The binder, an antibody Fv, covered a patch of strands and neighbouring loops on diadenosine tetraphosphate (Ap4A) hydrolase from Burkholderiales. The strands presented arginines beside small hydrophobic side chains, while the loops added histidines, prolines and glutamates. All structures and outcomes here were computed from models of the interface, and none was measured.

The target, possibly a single domain of the enzyme: MHEAPKFRVICAAEAGFPAFYRLVWREHVREFSDLDKEDRMLCMEAVTAVEQGMRELLAPSKINLATLGNVVPHLHWHVIARYDWDSHFPGPVWAGAQRERAQAREAEVAAKLPALETRIIERLRSI

The starting design: VH: EVKLHQSGAELVNPGASVKISCKAPGYDFDYDFIEWVKQRPGHGLEWIGEILPEFDYTNYNEKFKDKATFTADTSSNTAYMQLSSLTSDDSAVYYCAKDVLKYWGQGTTVTVSS VL: DIELTQSPSSMYASLGERVTITCKASQDISKYLNWFQQKPGKSPKTLIYHASKLMDGVPSRFSGSGSGQDYSLIISSLEFEDMGIYYCLQNRSLEGTFGGGTKLELK

Computed backbone of the complex, before any changes:
Amino acid sequence: MHEAPKFRVICAAEAGFPAFYRLVWREHVREFSDLDKEDRMLCMEAVTAVEQGMRELLAPSKINLATLGNVVPHLHWHVIARYDWDSHFPGPVWAGAQRERAQAREAEVAAKLPALETRIIERLRSI
Amino acid sequence: EVKLHQSGAELVNPGASVKISCKAPGYDFDYDFIEWVKQRPGHGLEWIGEILPEFDYTNYNEKFKDKATFTADTSSNTAYMQLSSLTSDDSAVYYCAKDVLKYWGQGTTVTVSS
Amino acid sequence: DIELTQSPSSMYASLGERVTITCKASQDISKYLNWFQQKPGKSPKTLIYHASKLMDGVPSRFSGSGSGQDYSLIISSLEFEDMGIYYCLQNRSLEGTFGGGTKLELK
């Protein structure tokens, strides 16, 4: 899905969250501050490109950005489209569910992912 | 110095499959990219692809998409590459590597008998 | 695919000589280029990454330079243990591609 020498953008298979992406740095670094300034800027431009694609094509209620990494201590950014109907809104995706899943609405979002991924690739080529 | 340990040499029949292992003892295997490279005499080196075990992510050079399959066993810190439908063109030394080809295994020679 | 052309394909050099090996890419690869050394019967050893960054434990007589499409590996003063085959690799694209190799032999 990507043509970037320093990172990969991966779609996660997270139940309840059809547009859940990770930007994973290729070289092994643990923390964001382990990158030099140029690479920190490149990383954030790539995260921004993913977010912008989501905003343009998915009309999310909100985008969530998070690194975390306690389980996987290798630099990656989560980029997650959130909707006020998703099972956890307004809580974070790893908190407790607030409502039952809206599988039909999730499927509508999932159907848009091929177009989203094309848009993300286009945006990543210019950074 | 060798930081990745690969399985031993293989002599196999045409049309068979072979599975090569790559173990990274003492390293955090699950969250690093593991890459695979082919080397034939007179043909140089070719990048086959990569696996990122924790995120269940594989990425193959198109040339090898129908030839190679990557898997991993995170409990044993071992990556695997399976080569299928072997022909004489598959006779080569195969390497695993990590961290954008900075660290290399010792290589596994595969010989496809005629 | 991005093609890499290494020059020369083979060469002879004397101990103490300055050796230059070049790698030309078919398009701009923005310093996403690595250099490897391979001795007979051994796995490749990475010398240089990102065009000019020396791997730990690699002697300071090795250096790399270049940008755009044109890159060089330099051995400032050749030593006996430097014999072998040298490869460049571009990792600008998904399918990283290797150069054809340069065999370095002593006179």

Numbering is sequential along each chain. Binder residues are marked VH or VL, and unmarked residues belong to the target. Each mutant was built on and compared with the reference, the best design up to that point.

## VL Leu94

Changing VL Leu94 to Asp, in CDR-L3, left predicted binding essentially unchanged. The aspartate kept the leucine's contact with Glu3 and added a salt bridge to Arg8, but VH Asp32 lost its hydrogen bonds to His28 and His74. Gain and loss may have cancelled, and the leucine stayed.

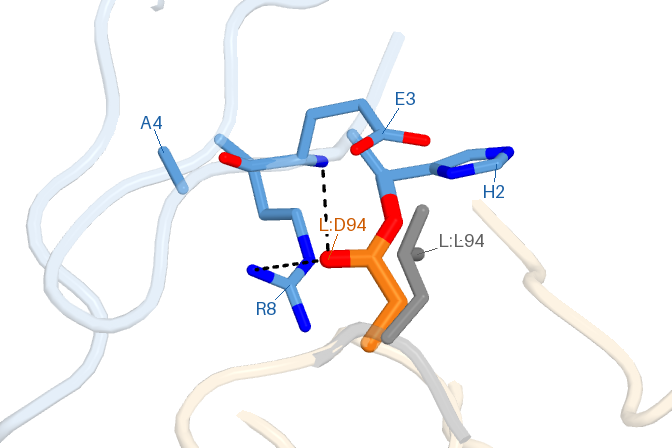
VL Leu94 to Asp near Glu3 and Arg8, with the old side chain gray, the new one orange and target residues blue. In every panel, a dashed line is a polar contact in that particular model; a bond that most other predictions lack is treated as absent in the text.

## VH Phe55 and VL Arg92

With VH Phe55 to Asn and VL Arg92 to Tyr, computed binding went down sharply, and the Fv could not be placed reliably. In CDR-H2, the phenylalanine had lain against Arg22, Val24, Val72 and His76, whereas VL Arg92 only grazed Glu3 and Pro5. Losing the ring was the likelier cause, though the pair did not isolate it.

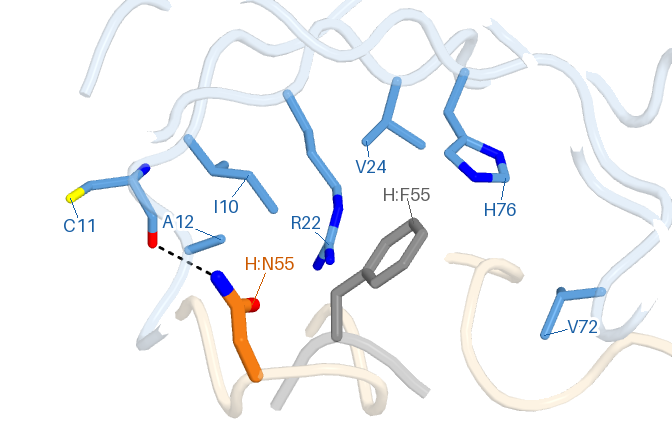
VH Phe55 to Asn, with Arg22, Val24, Val72 and His76.

## VH Glu54

VH Glu54 to Ala improved predicted binding. Both side chains touched Val72, and VH Tyr31 gave up some contact with His74, so no new contact explained the gain. A methyl group plausibly suited the nonpolar valine better than a carboxylate, which is costly to strip of water. This mutant became the reference.

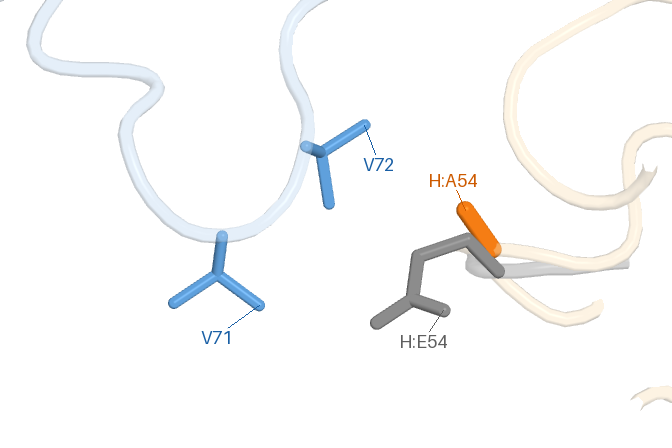
VH Glu54 to Ala, beside Val71 and Val72.

## VH Phe55 and VH Lys102

The mutant combining VH Phe55 to Thr and VH Lys102 to Tyr underperformed badly in silico. Its position on the target was uncertain. It had given up both the ring against Val24 and Val72 and the CDR-H3 lysine that formed a salt bridge with Glu27, and either loss could have been responsible.

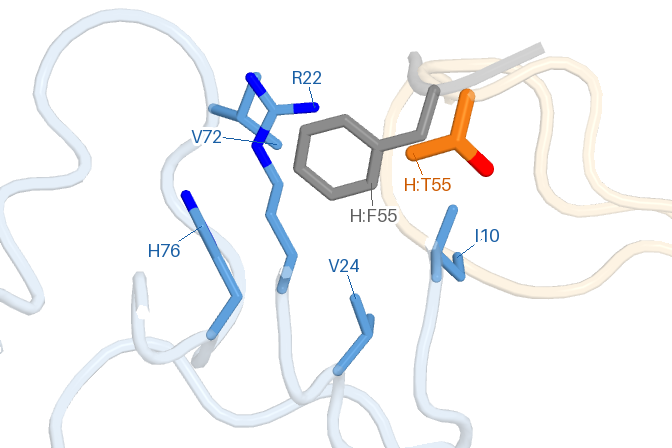
VH Phe55 to Thr, laid onto the reference pose, with Arg22, Val24, Val72 and His76.

## VH Asp32

Predicted binding stayed about level after VH Asp32 to Ser. The CDR-H1 aspartate had touched and hydrogen-bonded to His28, while the serine made no lasting contact. VH Tyr31 settled against His28 and His74, and VH Lys102 against Glu27, perhaps making up the difference. The mutation was not kept.

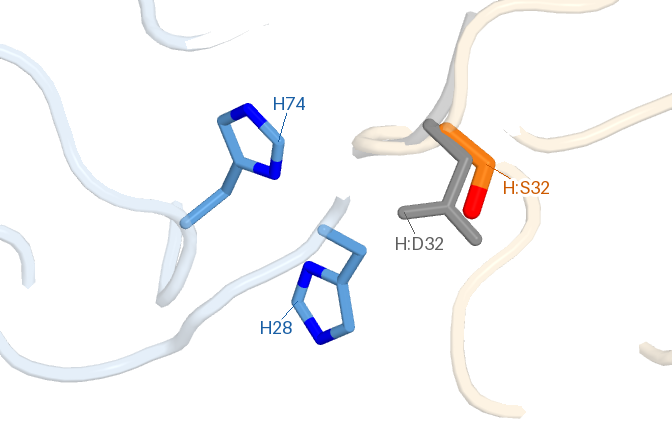
VH Asp32 to Ser, near His28 and His74.

## VH Ala54 and VH Lys102

Together, VH Ala54 to Gln and VH Lys102 to Pro made the modelled interaction much weaker. No dependable binding position emerged. Glutamine put a long polar group back where alanine had met Val72. Proline removed the charge that paired with Glu27 and may also have distorted CDR-H3. Their effects could not be separated.

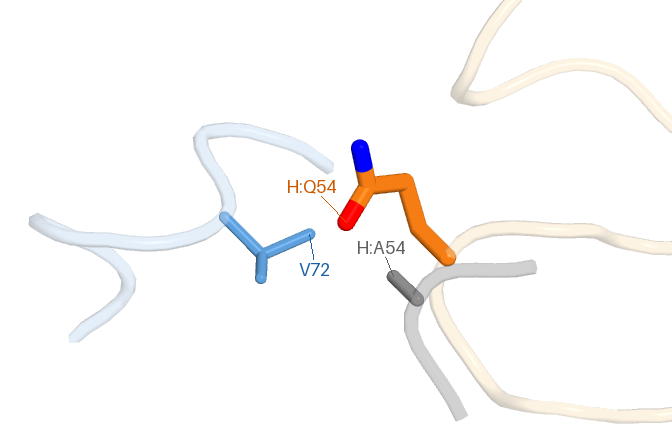
VH Ala54 to Gln, next to Val72.

## VH Phe33 and VH Phe55

Computed binding fell steeply with VH Phe33 to Pro and VH Phe55 to Arg. VH Phe33 had rested on Arg8, Val24 and Arg26, but without the two rings the Fv moved elsewhere. The proline now touched Thr118 and Ile121, and the arginine lay against Pro114 and paired with Glu117. The move suggested that the rings had helped anchor the original pose.

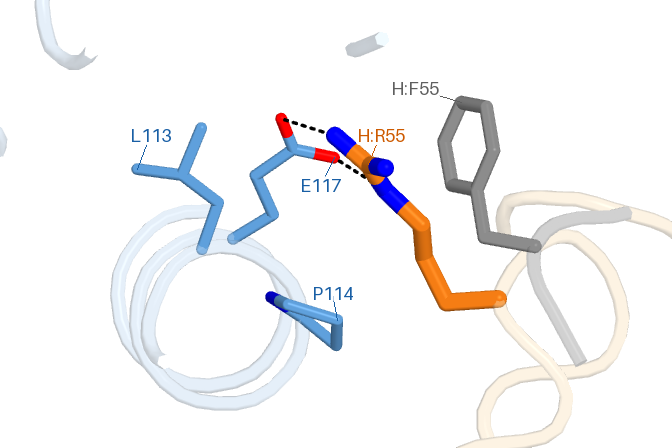
VH Phe55 to Arg, with the reference laid onto the mutant's pose, near Leu113, Pro114 and Glu117.

## VH Tyr57 and VH Val100

VH Tyr57 to Gln, paired with VH Val100 to Tyr, greatly reduced predicted binding. The glutamine kept the old tyrosine's contact with Ile10 but lost Arg8. At VH position 100, valine had touched Arg26 and Glu27, while tyrosine kept Arg26, left Glu27 and hydrogen-bonded to the Pro5 backbone.

VH Tyr31 leaned onto His28 and His74 but lost its backbone hydrogen bond to His74, and VH Asp32 came away from His28. The larger residue in CDR-H3 may have shifted the interface, although the missing ring on Arg8 could also have mattered.

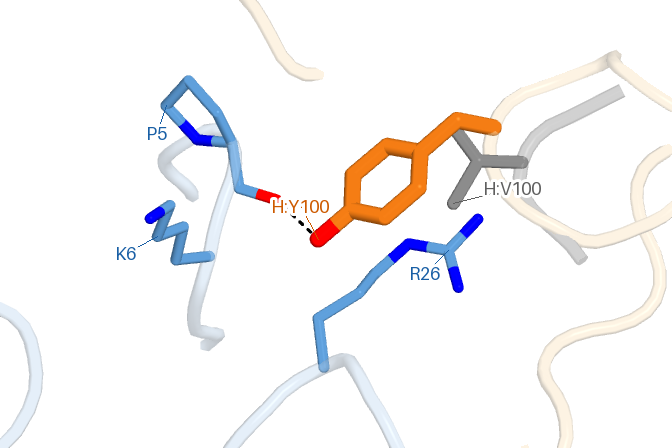
VH Val100 to Tyr, with the reference laid onto the mutant's pose, near Pro5, Lys6 and Arg26.

## A hydroxyl at VH position 33

The modelled interaction got weaker when VH Phe33 was changed to Tyr. The ring still met Arg8, Val24 and Arg26, and the residue gained a hydrogen bond to the Val24 backbone. VH Tyr57 and VH Asn59 reached Glu3, while VH Asp32 lost its hydrogen bond to His28. These contacts did not clearly explain the drop, but burying a hydroxyl may have cost more than its bond repaid.

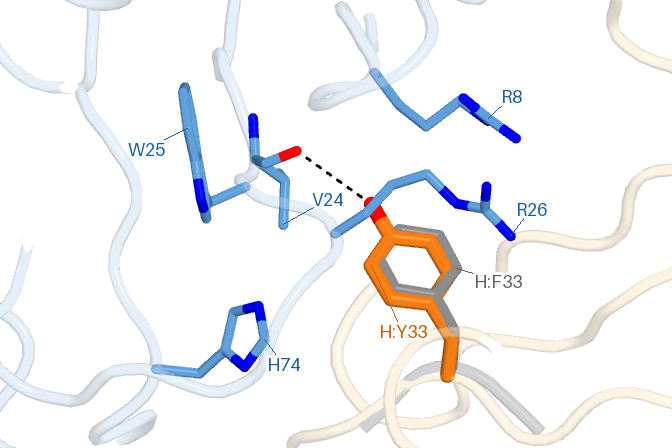
VH Phe33 to Tyr, among Arg8, Val24, Arg26 and His74.

## A carboxylate at VH position 33

VH Phe33 to Asp sent computed binding far down. Aspartate formed a salt bridge with Arg8, which VH Leu52 now also touched, but the ring's contacts with Val24 and Arg26 disappeared. So did the salt bridge from VH Glu35 to Arg26. Taken with the tyrosine result, this suggested that the site preferred a wholly nonpolar ring, even between arginines.

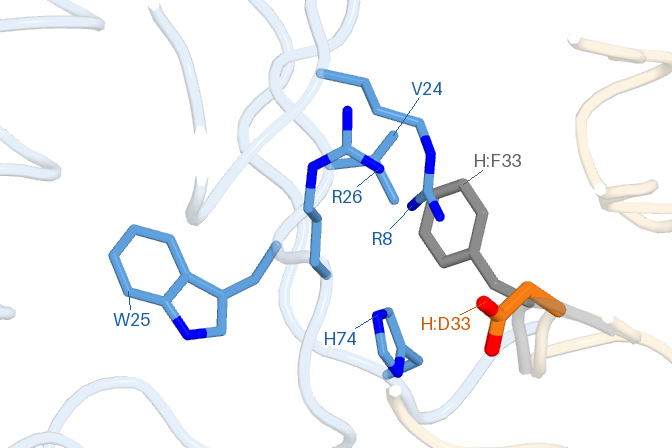
VH Phe33 to Asp, with Arg8, Val24 and Arg26.

## VH Asp32 and VH Leu52

A mutant carrying VH Asp32 to Glu and VH Leu52 to Phe outperformed the reference in silico. The leucine had only brushed Ile10 and Val24, whereas phenylalanine lay against Val24, Val72 and His74. The glutamate touched His28 without the aspartate's hydrogen bond, but VH Asp28 and the backbone of VH Tyr31 now bonded to that histidine. Fuller coverage of the valines was a plausible reason, though neither mutation was tested alone. Both were carried forward.

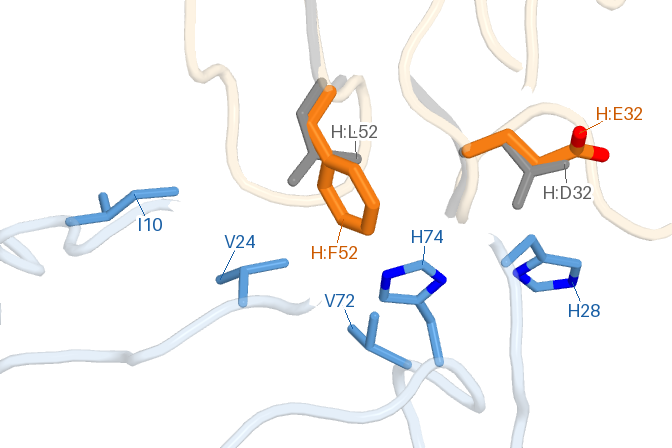
VH Leu52 to Phe and VH Asp32 to Glu, with Val24, His28, Val72 and His74.

## VH Phe55

On its own, VH Phe55 to Gln reduced predicted binding. Glutamine touched Ile10 and Arg22 and hydrogen-bonded to the latter, but abandoned Val24, Val72 and His76. VH Phe52 also lost Val72, while VH Tyr31 gained contact with His74. A polar bond apparently could not replace broad aromatic contact, consistent with the earlier paired mutations to Asn, Thr and Arg here.

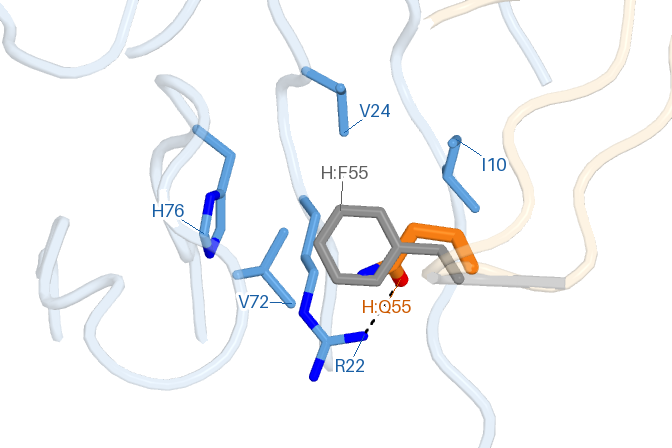
VH Phe55 to Gln, with Ile10, Arg22, Val24, Val72 and His76.

## VH Tyr31 and VL Gly96

Computed binding went up with VH Tyr31 to Asp and VL Gly96 to Trp. Aspartate kept the contacts with Val72 and Pro73 but lost the backbone hydrogen bonds to His28 and His74. In CDR-L3, where glycine had made no steady contact, tryptophan reached Arg26. An indole offers a broad, electron-rich face that suits arginine.

VH Phe33 also gained His74, VH Phe55 gained Ile10, and VH Tyr57 hydrogen-bonded to Arg8, while VH Asp28 left His28. Neither mutation could be credited alone, and both entered the reference.

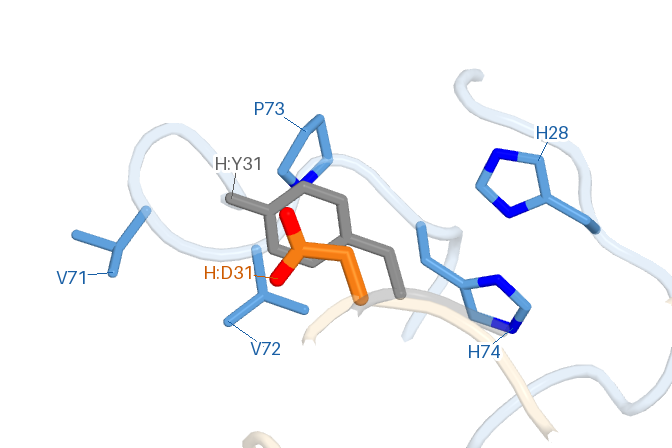
VH Tyr31 to Asp, near His28, Val72, Pro73 and His74.

## VH Glu50 and VL Asn91

Introducing VH Glu50 to Trp and VL Asn91 to Trp weakened the modelled interaction. The glutamate had formed salt bridges with Arg8 and Arg26, while its replacement merely touched Arg8, and VH Phe33 lost that arginine. VL Trp91 met Pro5 and Glu27, where asparagine had only skimmed Pro5. VL His50 hydrogen-bonded to Glu27, but the like charge of VH Asp99 also came close to it. The lost salt bridges and this repulsion probably outweighed the added contact.

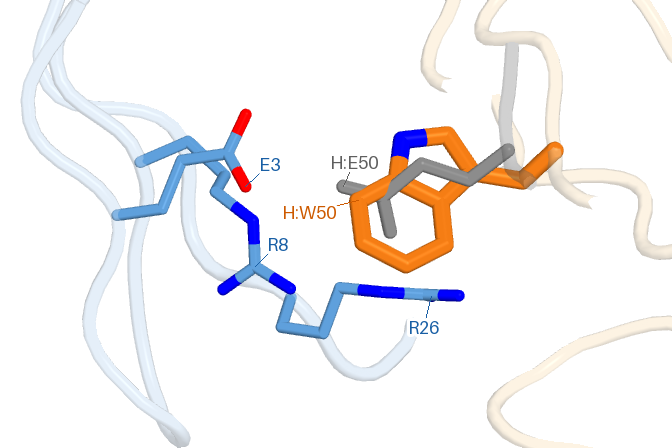
VH Glu50 to Trp, with Glu3, Arg8 and Arg26.

## VL Tyr32 and VL Arg92

VL Tyr32 to Phe with VL Arg92 to Tyr made no real difference to computed binding, and neither was kept. The CDR-L1 ring still touched Pro5 and Lys6, and VL position 92 still touched Pro5. This tolerance, though seen in a later design, pointed further to VH Phe55 to Asn as the cause of the earlier steep drop.

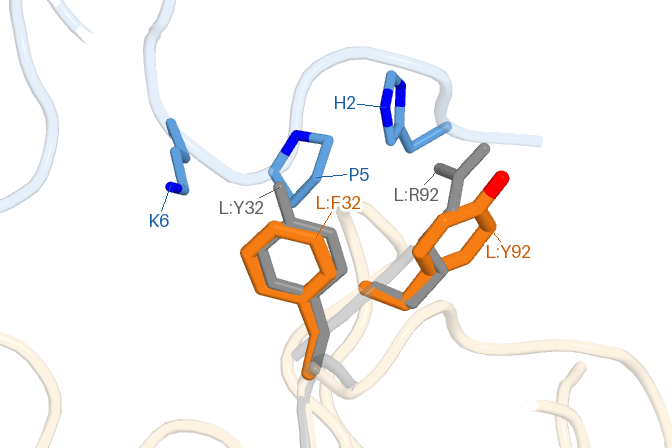
VL Tyr32 to Phe and VL Arg92 to Tyr, near His2, Pro5 and Lys6.

## VH Ile34 and VL Ser30

The mutant with VH Ile34 to Val and VL Ser30 to Gln performed about as well as the reference in silico. Neither position held a steady contact with the target before or after, so the interface probably had little to respond to. The reference stood.

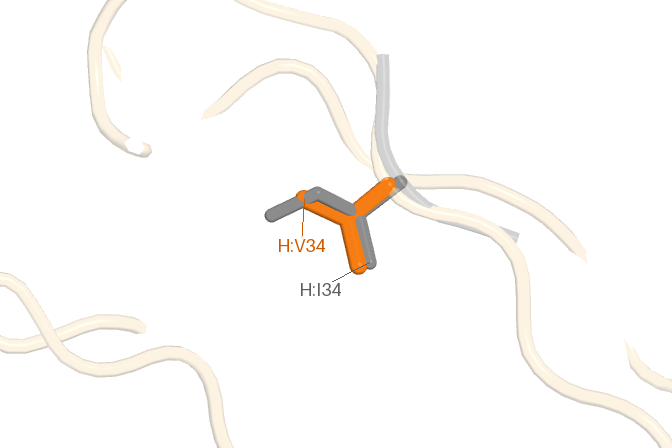
VH Ile34 to Val, with no target residue close enough to be drawn.

## VH Phe52 and VL Leu94

After VH Phe52 to Val and VL Leu94 to Gln, predicted binding was greatly reduced. Glutamine kept the contact with Glu3, but valine lost the ring's hold on Val24, Val72 and His74. VH Asp31 traded Pro73 for contact and a backbone hydrogen bond with His74, VH Phe33 lost His74, and VH Glu35 lost its salt bridge to Arg26. Since VL position 94 had earlier tolerated aspartate, the missing ring was the likelier cause.

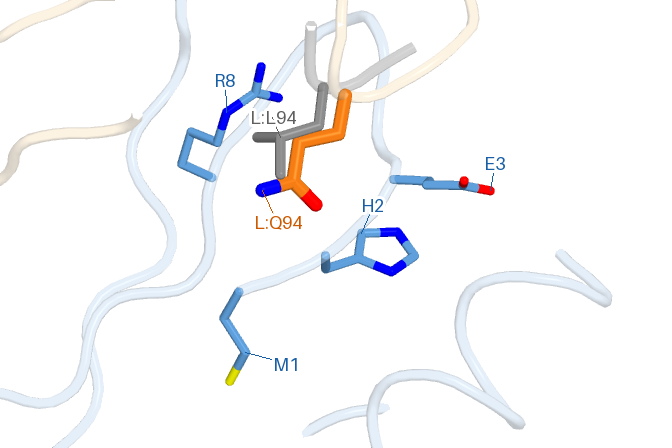
VL Leu94 to Gln, near His2, Glu3 and Arg8.

## The resulting design and the target's preferences

The best design overall carried VH Tyr31 to Asp, VH Asp32 to Glu, VH Leu52 to Phe, VH Glu54 to Ala and VL Gly96 to Trp. Its predicted binding was far stronger than that of the start, and its interface was modelled with confidence.

Its sequence: VH: EVKLHQSGAELVNPGASVKISCKAPGYDFDDEFIEWVKQRPGHGLEWIGEIFPAFDYTNYNEKFKDKATFTADTSSNTAYMQLSSLTSDDSAVYYCAKDVLKYWGQGTTVTVSS VL: DIELTQSPSSMYASLGERVTITCKASQDISKYLNWFQQKPGKSPKTLIYHASKLMDGVPSRFSGSGSGQDYSLIISSLEFEDMGIYYCLQNRSLEWTFGGGTKLELK

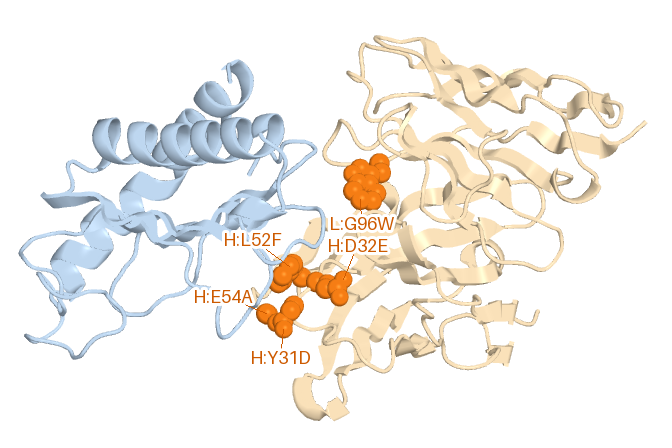
The whole final complex, with the target pale blue, the binder pale orange and side chains that differ from the start as orange spheres.

The predictions favored an aromatic core, with phenylalanines at VH positions 33, 52 and 55 covering Val24, Val72 and the nearby arginines and histidines. Beside it, they preferred a small nonpolar residue at VH position 54. The best design also paired VH Glu35 and VH Glu50 with Arg26, VH Glu50 with Arg8, and VH Lys102 with Glu27. VH Tyr57 lay on Arg8, and VH Val100 and VL Trp96 on Arg26, though the support for these residues and the charge pairs came from combined mutations or contacts alone.

VH position 32 and VL positions 32, 92 and 94 appeared more permissive. What the predictions disfavored was shrinking the core rings or making them polar, even in exchange for a hydrogen bond or salt bridge. They also argued, less directly, against removing the complementary charges or adding bulk at VH position 100.